# An antibody Fv against thioredoxin

The target was thioredoxin from the PVC group of bacteria: MPGRIQEAGANEFDSIVASGVVLVDFWAQWCGPCLMQIPILEKVAQKWGDRVKFVKVNVDQNTSIAARHGIRSIPILLLYKDGRVVRQLVGVQSETALDSVLEAVTAAGS

The starting Fv, numbered sequentially along each chain, was: VH: EVKLEESGGGLVQPGGSMKLSCVASGFTSSDYHMNWVRQSPEKGLEWVAEIKLLTNGEVTYYAESVKGRFTISSDKSKRSVYLQMNNLRAEDTGIYFCSLRLKLSFYWGQGTLVTVSS VL: QAVVTQESALTTSPGETVTLTCRSSTGADGNEGFDNWVQEKPDHLFTGLIGGTSYRIPGVPARFSGSLIGDKAALTITGAQTDDEAIYFCALKTITSTVFGGGTKLTVL

A model of the two together, with the target as the first chain:
């Protein structure tokens, strides 16, 4: 659904990130800044949802995904393009910062 | 109102075993974390173990000082969490607290004393 | 393993603002981990105050607040009261662990 952040687990993660532009938010319920990041991403997803998939991965429920990516810091956002990580954003990101990164990545692939 | 009650502490000899229990009530969430934390004069507060009770499973973590000797477990039907302590050492002596985390909030019990002495 | 450092003792007066700090040896505060603040009163009565570095747990008086100041977590008591005299522990929670500081004894004179 455009404008929505979908929750992904180990079974579907690889297929979700395999194609297109995908922004992945790694989070946990005990992480205050992670919870602040979510409404920002929802706002960005309404703007970009027809061009970018927005996904969140709970690191407590998906320890294999977190370990594979060496996740030690949350929130962390990984930006995939066609199955490859093209950006890593550590910490809470503003709407303006996200707009800039998404414009750069989508423009480069047009 | 969240309530936590620890039990099972007492006197035990070095090398012995003991099982602590914690009963939690006053919450309805299906996803929550439980922790054991101990307090001693020599080390202050020391985290011991965590069990994350999640929608589709559970995950456990241990402090290095207890790994291989202690096991955290749960019984969801009784809203209980346990700490099985084996091969106890003098340095395991302390007051053991159960702590519940609901997202950003957390709550502590009143503790149960464990004394490891010959 | 990270070491979490707090002031050993602070003294304040009723009505004053006091700030307690918490810093990990790895610099993980607010990045790889988040600081929880807990109050200990006699006899071993522990009350959670702040979770996730800045979230005031429901029921905690509004004079308590949590924040990040540079590379340190901070607990600020705005308008300290005599019954705020206690030991305050900071705990750095990461994905896999929790590490407690040594605690700060706050005296309110």
């Amino acid at each position: 659904m455009p404008g929505r952040i979908q929750e992904a687990g180990a079974n579907e993660f690889d297929s979700i990130v395999a194609s297109g532009v995908v922004l992945v938010d790694f989070w946990a319920q005990w992480c205050g800044p992670c919870l602040m990041q979510i409404p920002i991403l929802e706002k960005v997803a309404q703007k970009w949802g027809d061009r970018v998939k927005f996904v969140k991965v709970n690191v407590d429920q998906n320890t294999s995904i977190a370990a594979r990516h060496g996740i030690r810091s949350i929130p962390i956002l990984l930006l995939y393009k066609d199955g490859r990580v093209v950006r890593q954003l550590v910490g809470v990101q503003s709407e303006t910062a996200l707009d800039s990164v998404l414009e750069a990545v989508t423009a480069a692939g047009s | 109102e969240v309530k936590l009650e620890e039990s099972g502490g007492g006197l035990v000899q070095p090398g012995g075993s003991m099982k602590l229990s914690c009963v939690a009530s006053g919450f309805t969430s299906s996803d929550y974390h439980m922790n054991w934390v101990r307090q001693s004069p020599e080390k202050g507060l020391e985290w011991v173990a965590e069990i994350k009770l999640l929608t589709n499973g559970e995950v456990t973590y241990y402090a290095e000082s207890v790994k291989g000797r202690f096991t955290i477990s749960s019984d969801k039907s009784k809203r209980s969490v346990y700490l099985q302590m084996n091969n106890l050492r003098a340095e395991d002596t302390g007051i053991y607290f159960c702590s519940l985390r609901l997202k950003l909030s957390f709550y502590w019990g009143q503790g149960t004393l464990v004394t490891v002495s010959s | 393993q990270a070491v979490v450092t707090q002031e050993s003792a602070l003294t304040t007066s009723p009505g004053e603002t006091v700030t307690l700090t918490c810093r990990s040896s790895t610099g993980a505060d607010g990045n790889e981990g988040f600081d929880n603040w807990v109050q200990e009163k006699p006899d071993h009565l522990f009350t959670g105050l702040i979770g996730g570095t800045s979230y005031r747990i429901p029921g905690v008086p509004a004079r308590f607040s949590g924040s990040l100041i540079g590379d340190k977590a901070a607990l600020t008591i705005t308008g300290a009261q005599t019954d705020d005299e206690a030991i305050y522990f900071c705990a750095l929670k990461t994905i896999t662990s929790t590490v407690f500081g040594g605690g700060t004894k706050l005296t309110v004179l």

All structures and binding effects here are model predictions, and experiments might show otherwise.

1. When heavy-chain Lys103→Trp and Leu104→Met were introduced into CDR-H3, predicted binding was greatly weakened. Lys103 had rested against target Gln29, and Leu104 against target Trp30, Gly32 and Leu35. The mutant could not be placed reliably. A bulky indole may have crowded the site, but either change could have been responsible.

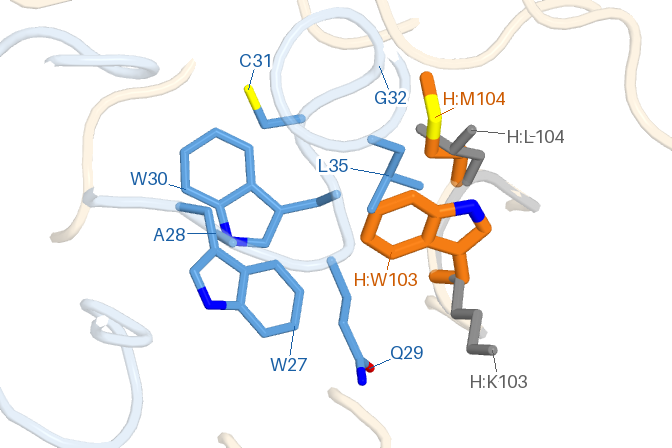
Heavy-chain Lys103→Trp and Leu104→Met near target Gln29, Trp30 and Leu35, with old side chains gray, new ones orange and target residues blue. In every panel, a dashed line is a polar contact in that particular model; the text goes by what most predictions agree on, which may be fewer bonds.

2. As a result of light-chain Gly52→Thr in CDR-L2, predicted affinity was neither gained nor lost. Glycine had only grazed target Trp30, Gly32 and Pro33. Threonine hydrogen-bonded to the Gly32 backbone, but heavy-chain Asp31 lost its bond to target Gln61, perhaps cancelling the benefit. We kept the parent sequence.

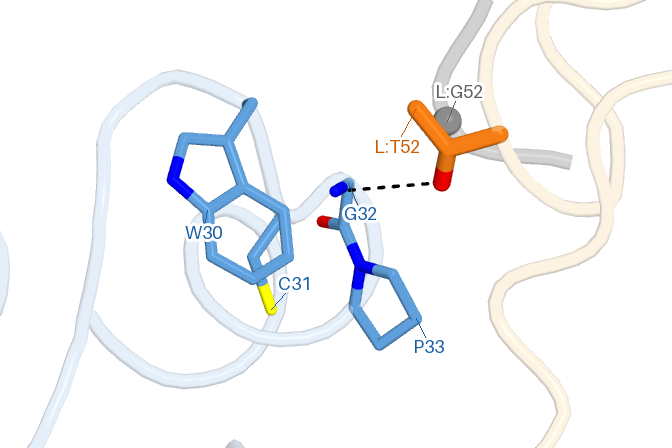
Light-chain Gly52→Thr beside target Trp30, Gly32 and Pro33.

3. With heavy-chain Lys52→Tyr and light-chain Glu32→Asn applied, binding was predicted to be sharply reduced. Lys52, in CDR-H2, had formed a salt bridge with target Asp60, and Glu32, in CDR-L1, another with target Arg72. Neutral side chains could preserve neither, and no dependable complex emerged.

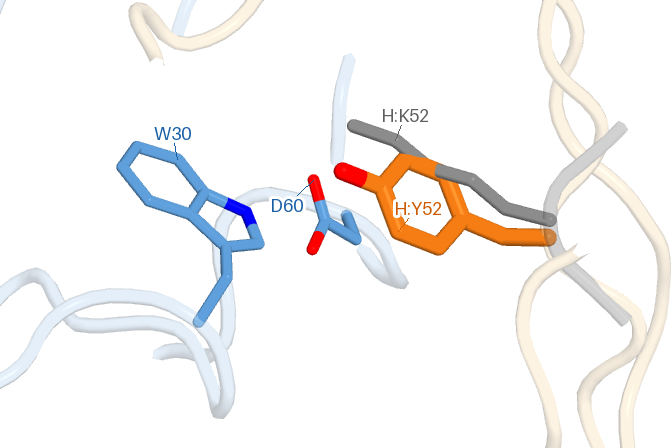
Heavy-chain Lys52→Tyr with target Trp30 and Asp60.

4. Once heavy-chain Leu54→Arg and light-chain Lys93→Trp were introduced, the modelled interaction persisted at about the same strength. Leucine had lain against target Asp60 and Gln61, and arginine hydrogen-bonded to their backbones. In CDR-L3, tryptophan met target Trp30 just as lysine had. Heavy-chain His33 also reached Asp60, but the added contacts brought no net benefit, and the parent sequence stayed.

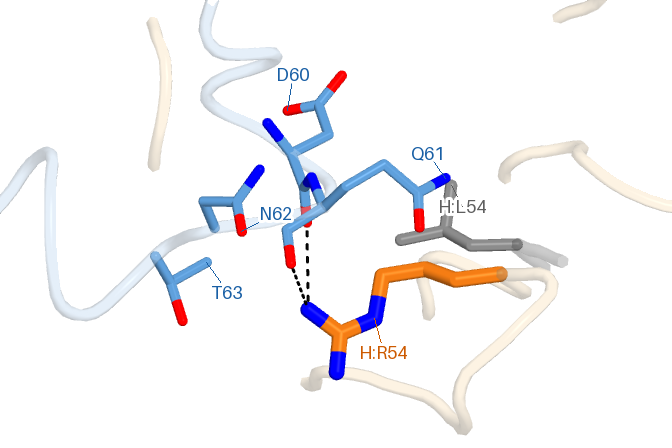
Heavy-chain Leu54→Arg beside target Asp60 and Gln61.

5. When light-chain Ile95→Phe was introduced into CDR-L3, predicted binding was severely weakened. Isoleucine had nestled against target Trp30, Val59 and Ile71, whereas the mutant had no trustworthy binding position. Both side chains are hydrophobic, so the larger, rigid ring probably did not suit the shape of this patch.

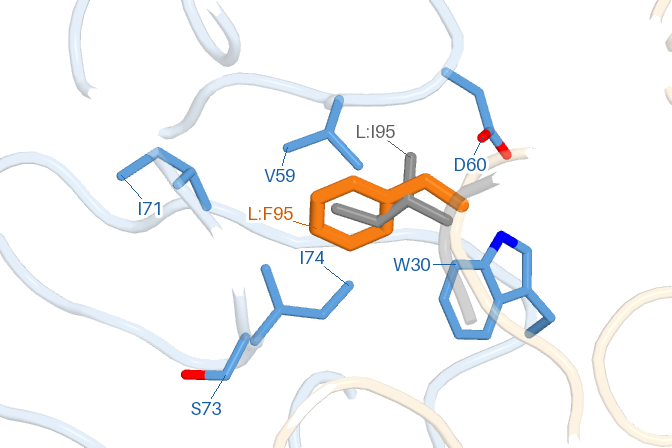
Light-chain Ile95→Phe among target Trp30, Val59 and Ile71.

6. As a result of heavy-chain Lys103→Leu and light-chain Asn31→Tyr, predicted affinity was lost. Lysine had contacted target Gln29, while asparagine, in CDR-L1, had skimmed target Ser73, Ile74 and Val90. Leucine may have been a poor partner for the polar glutamine, but the mutant's placement was too uncertain to tell.

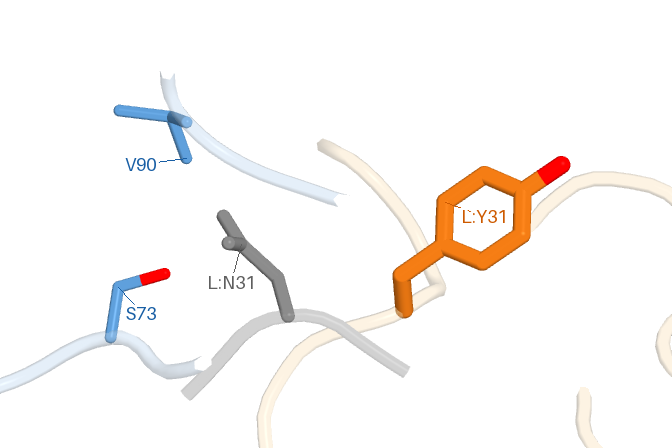
Light-chain Asn31→Tyr near target Ser73 and Val90.

7. With light-chain Asn31→His applied, binding was predicted to be maintained. In place of asparagine's faint contacts, the residue hydrogen-bonded to target Ser73 through its own backbone. Such a bond needs no particular side chain, so histidine may have added little. We left the parent sequence alone.

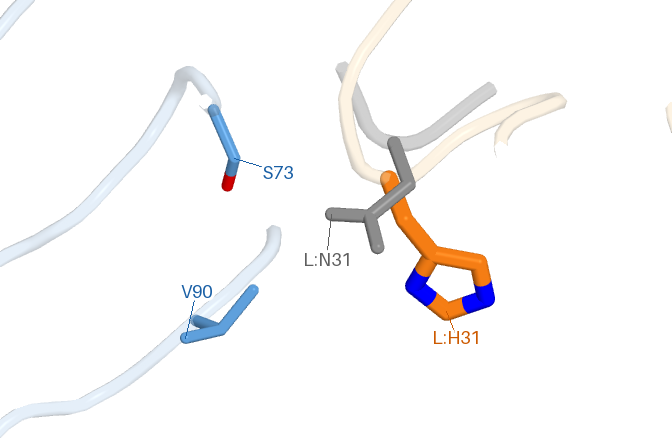
Light-chain Asn31→His near target Ser73 and Val90.

8. Once heavy-chain Lys52→Asn and Val59→Leu were introduced into CDR-H2, the modelled interaction weakened greatly. Lysine had paired with target Asp60 and valine had touched target Thr63, but the mutant found no convincing fit. Both mutants lacking this lysine had now fared badly, suggesting that its charge mattered, although each carried another change.

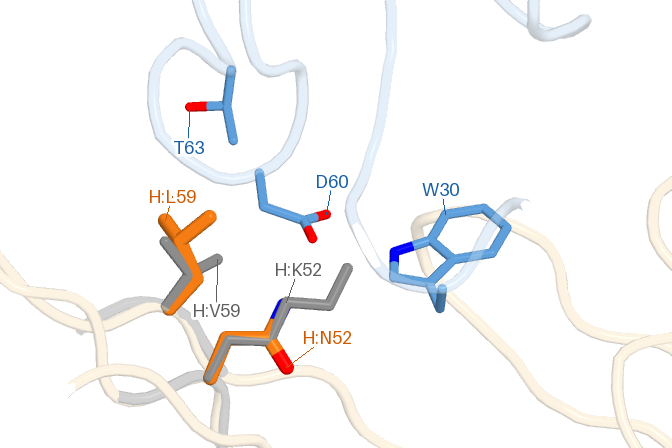
Heavy-chain Lys52→Asn and Val59→Leu near target Asp60 and Thr63.

9. When heavy-chain Leu54→Ile and light-chain Glu32→Leu were introduced, predicted binding was improved. Isoleucine preserved the contacts with target Asp60 and Gln61. Light-chain residue 32 gave up its salt bridge to target Arg72 and lay against Ser73 and Ile74, while light-chain Phe34 left target Pro33. Nonpolar packing may have outweighed an exposed charge pair, though neither change was tested alone. This mutant became the parent sequence.

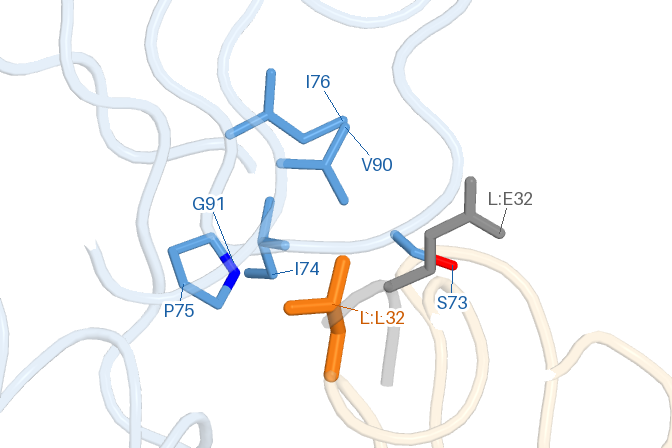
Light-chain Glu32→Leu beside target Ser73, Ile74 and Val90.

10. As a result of heavy-chain Lys103→Arg and light-chain Leu32→Asp, predicted affinity fell. Arginine retained the contact with target Gln29. Aspartate, however, gave up leucine's packing on target Ser73 and Ile74 and merely brushed Arg72 and Ser73, forming no salt bridge. Contacts gained elsewhere, with target Gly32, Pro33 and Ser73, apparently did not compensate.

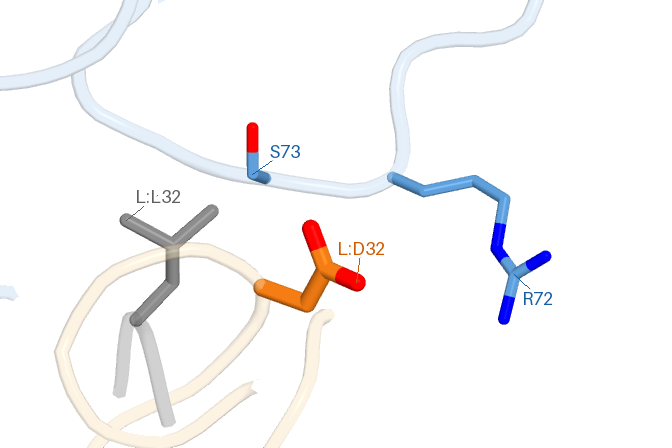
Light-chain Leu32→Asp near target Arg72 and Ser73.

11. With light-chain Gly52→Glu and Ile95→Leu applied, binding was predicted to be greatly reduced. Glycine had sat at the edge of target Trp30, Gly32 and Pro33. Isoleucine had contacted target Trp30, Val59, Ile71 and Arg72, sharing a backbone hydrogen bond with the last. The mutant could not be positioned with confidence; a charge beside a nonpolar surface, or leucine's different branching, might have been the cause.

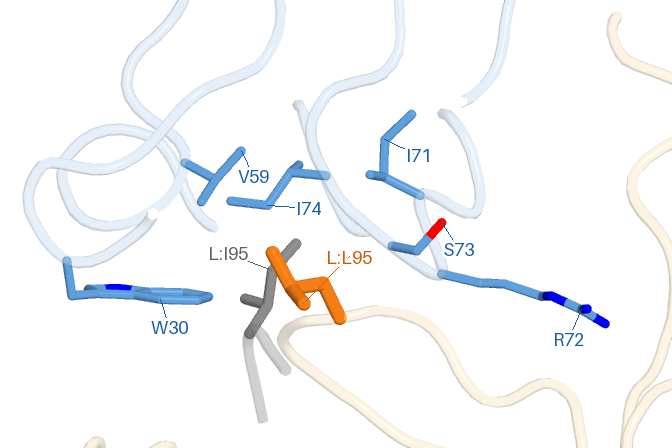
Light-chain Ile95→Leu among target Trp30, Val59, Ile71 and Arg72.

12. Once heavy-chain Val59→Ala and light-chain Lys93→Gln were introduced, the modelled interaction weakened. Alanine seemed too short to hold valine's contact with target Thr63. Glutamine still met target Trp30, and light-chain Phe34 and Ile95 picked up target Pro33 and Ser73, respectively. The missing Thr63 contact was a plausible, though unproven, cause.

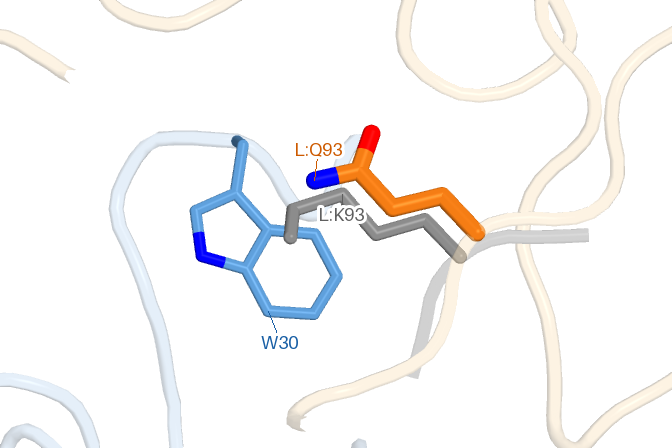
Light-chain Lys93→Gln beside target Trp30.

13. When light-chain Leu32→Val and Gly52→Trp were introduced, predicted binding was weakened. Valine made only glancing contact with target Ser73, Ile74 and Gly91, where leucine had packed against the first two. Tryptophan covered target Trp30 through Pro33, which glycine had hardly reached, and heavy-chain His33 also met Trp30. These extra contacts left the decline unexplained.

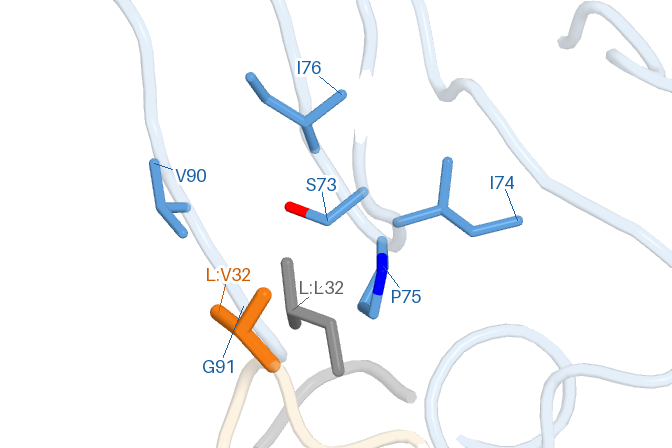
Light-chain Leu32→Val near target Ser73, Ile74 and Gly91.

14. As a result of light-chain Phe34→Val in CDR-L1, predicted affinity rose greatly. Phenylalanine had made no consistent target contact in the parent sequence. Valine settled against target Trp30 and Cys31, and light-chain Thr53 reached target Pro33. The smaller hydrophobic side chain probably let the light-chain loops seat better on this surface. We adopted the mutant as the parent sequence.

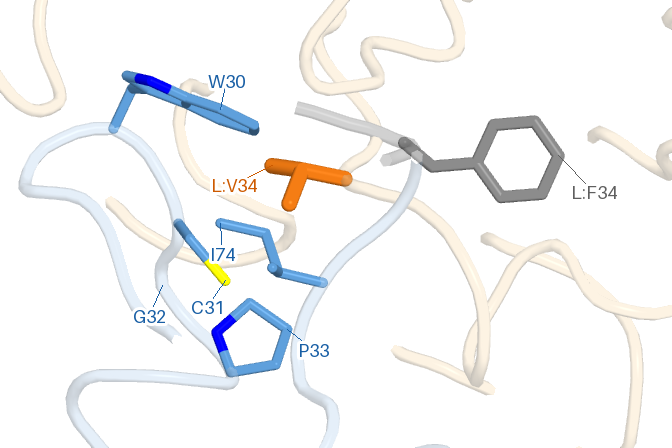
Light-chain Phe34→Val beside target Trp30, Cys31 and Pro33.

15. With heavy-chain Gly57→Lys and light-chain Leu32→Val applied, binding was predicted to be maintained. Lysine reached from CDR-H2 to hydrogen-bond with the backbone of target Gln61, where glycine had made no lasting contact. Valine reproduced what leucine did in this parent sequence, touching target Val90 and bonding through its backbone to Ser73. Neither change was carried forward.

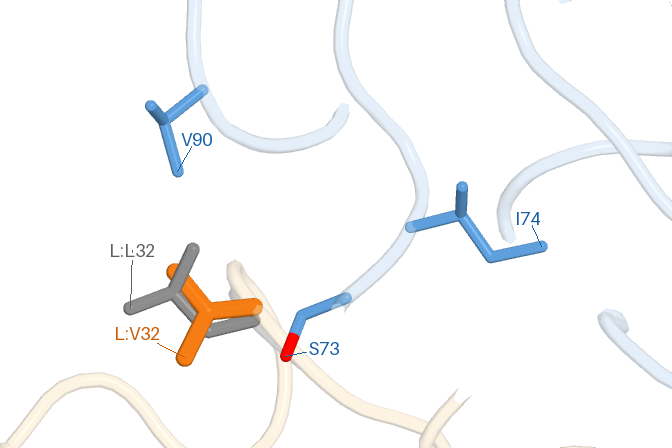
Light-chain Leu32→Val near target Ser73 and Val90.

16. Once light-chain Asp35→Ala and Ile95→Val were introduced, the modelled interaction strengthened. Valine lost isoleucine's contact with target Trp30 but kept Val59, Ile71 and Arg72, including the backbone hydrogen bond. Residue 35, in CDR-L1, had no stable target contact before or after. An easier fit for valine, or an indirect effect of removing the charge, might have helped. This mutant became the parent sequence.

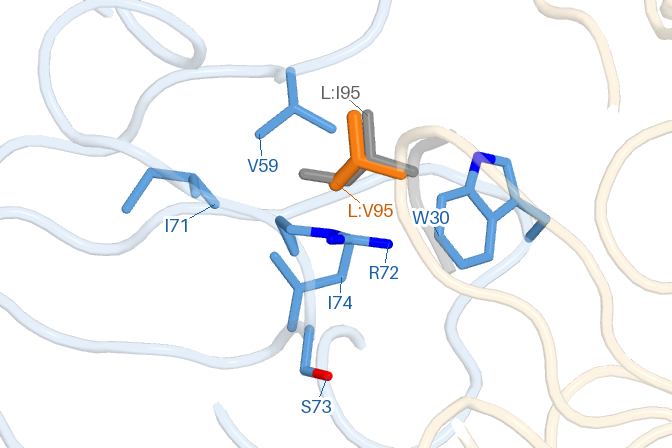
Light-chain Ile95→Val among target Trp30, Val59, Ile71 and Arg72.

17. When heavy-chain His33→Ile and light-chain Thr53→Tyr were introduced, predicted binding was weakened. In CDR-H1, isoleucine only grazed target Trp30 and Asp60, like histidine before it. In CDR-L2, tyrosine kept threonine's contact with target Pro33, but neighboring light-chain Gly52 lost its backbone hydrogen bond to target Gly32. The larger ring may have displaced the loop.

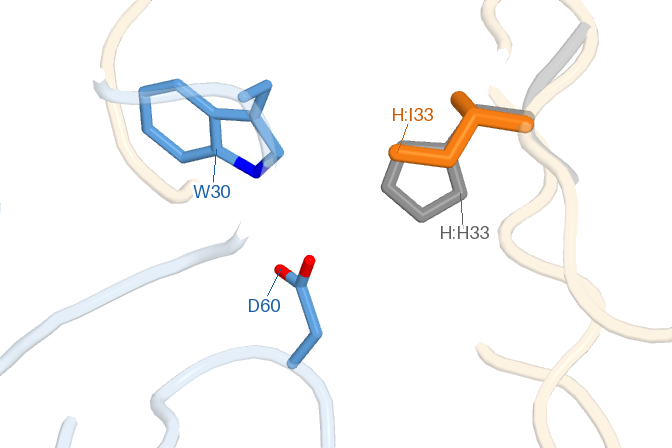
Heavy-chain His33→Ile near target Trp30 and Asp60.

The best design was mutant 16, with a confidently modelled interface and far better predicted binding than the starting Fv. It carried heavy-chain Leu54→Ile and light-chain Glu32→Leu, Phe34→Val, Asp35→Ala and Ile95→Val.

Its sequence was: VH: EVKLEESGGGLVQPGGSMKLSCVASGFTSSDYHMNWVRQSPEKGLEWVAEIKLITNGEVTYYAESVKGRFTISSDKSKRSVYLQMNNLRAEDTGIYFCSLRLKLSFYWGQGTLVTVSS VL: QAVVTQESALTTSPGETVTLTCRSSTGADGNLGVANWVQEKPDHLFTGLIGGTSYRIPGVPARFSGSLIGDKAALTITGAQTDDEAIYFCALKTVTSTVFGGGTKLTVL

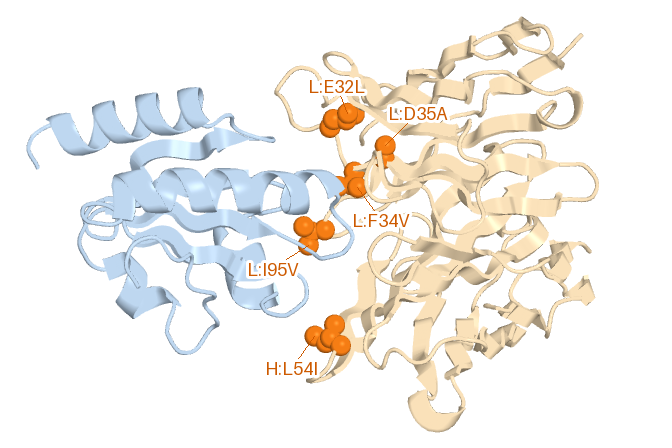
The final complex, with the target pale blue, the binder pale orange and side chains that differ from the start as orange spheres.

Overall, the predictions favored compact hydrophobic side chains on the target's nonpolar patches. Target Trp30 was central, contacted by heavy-chain Arg101 and Leu104 and light-chain Val34 and Lys93. Valine at light-chain 34 gave the clearest single gain. A β-branched residue suited light-chain 95, against target Val59 and Ile71 and backbone-bonded to Arg72. Light-chain Gly52 and Thr53 held target Gly32 and Pro33, and light-chain Asn31 touched target Val90.

On the polar side, the predictions favored keeping positively charged heavy-chain Lys52 at target Asp60 and Lys103 at Gln29, with aliphatic heavy-chain Ile54 and Val59 against Gln61 and Thr63. Leucine appeared preferable to an acid at light-chain 32. These preferences rested on paired changes and were less certain.

The predictions argued against aromatic rings at light-chain 34 and 95 and, more tentatively, against large side chains at light-chain 52 and 53. Extra hydrogen bonds alone brought no predicted gain; a close fit appeared to matter more.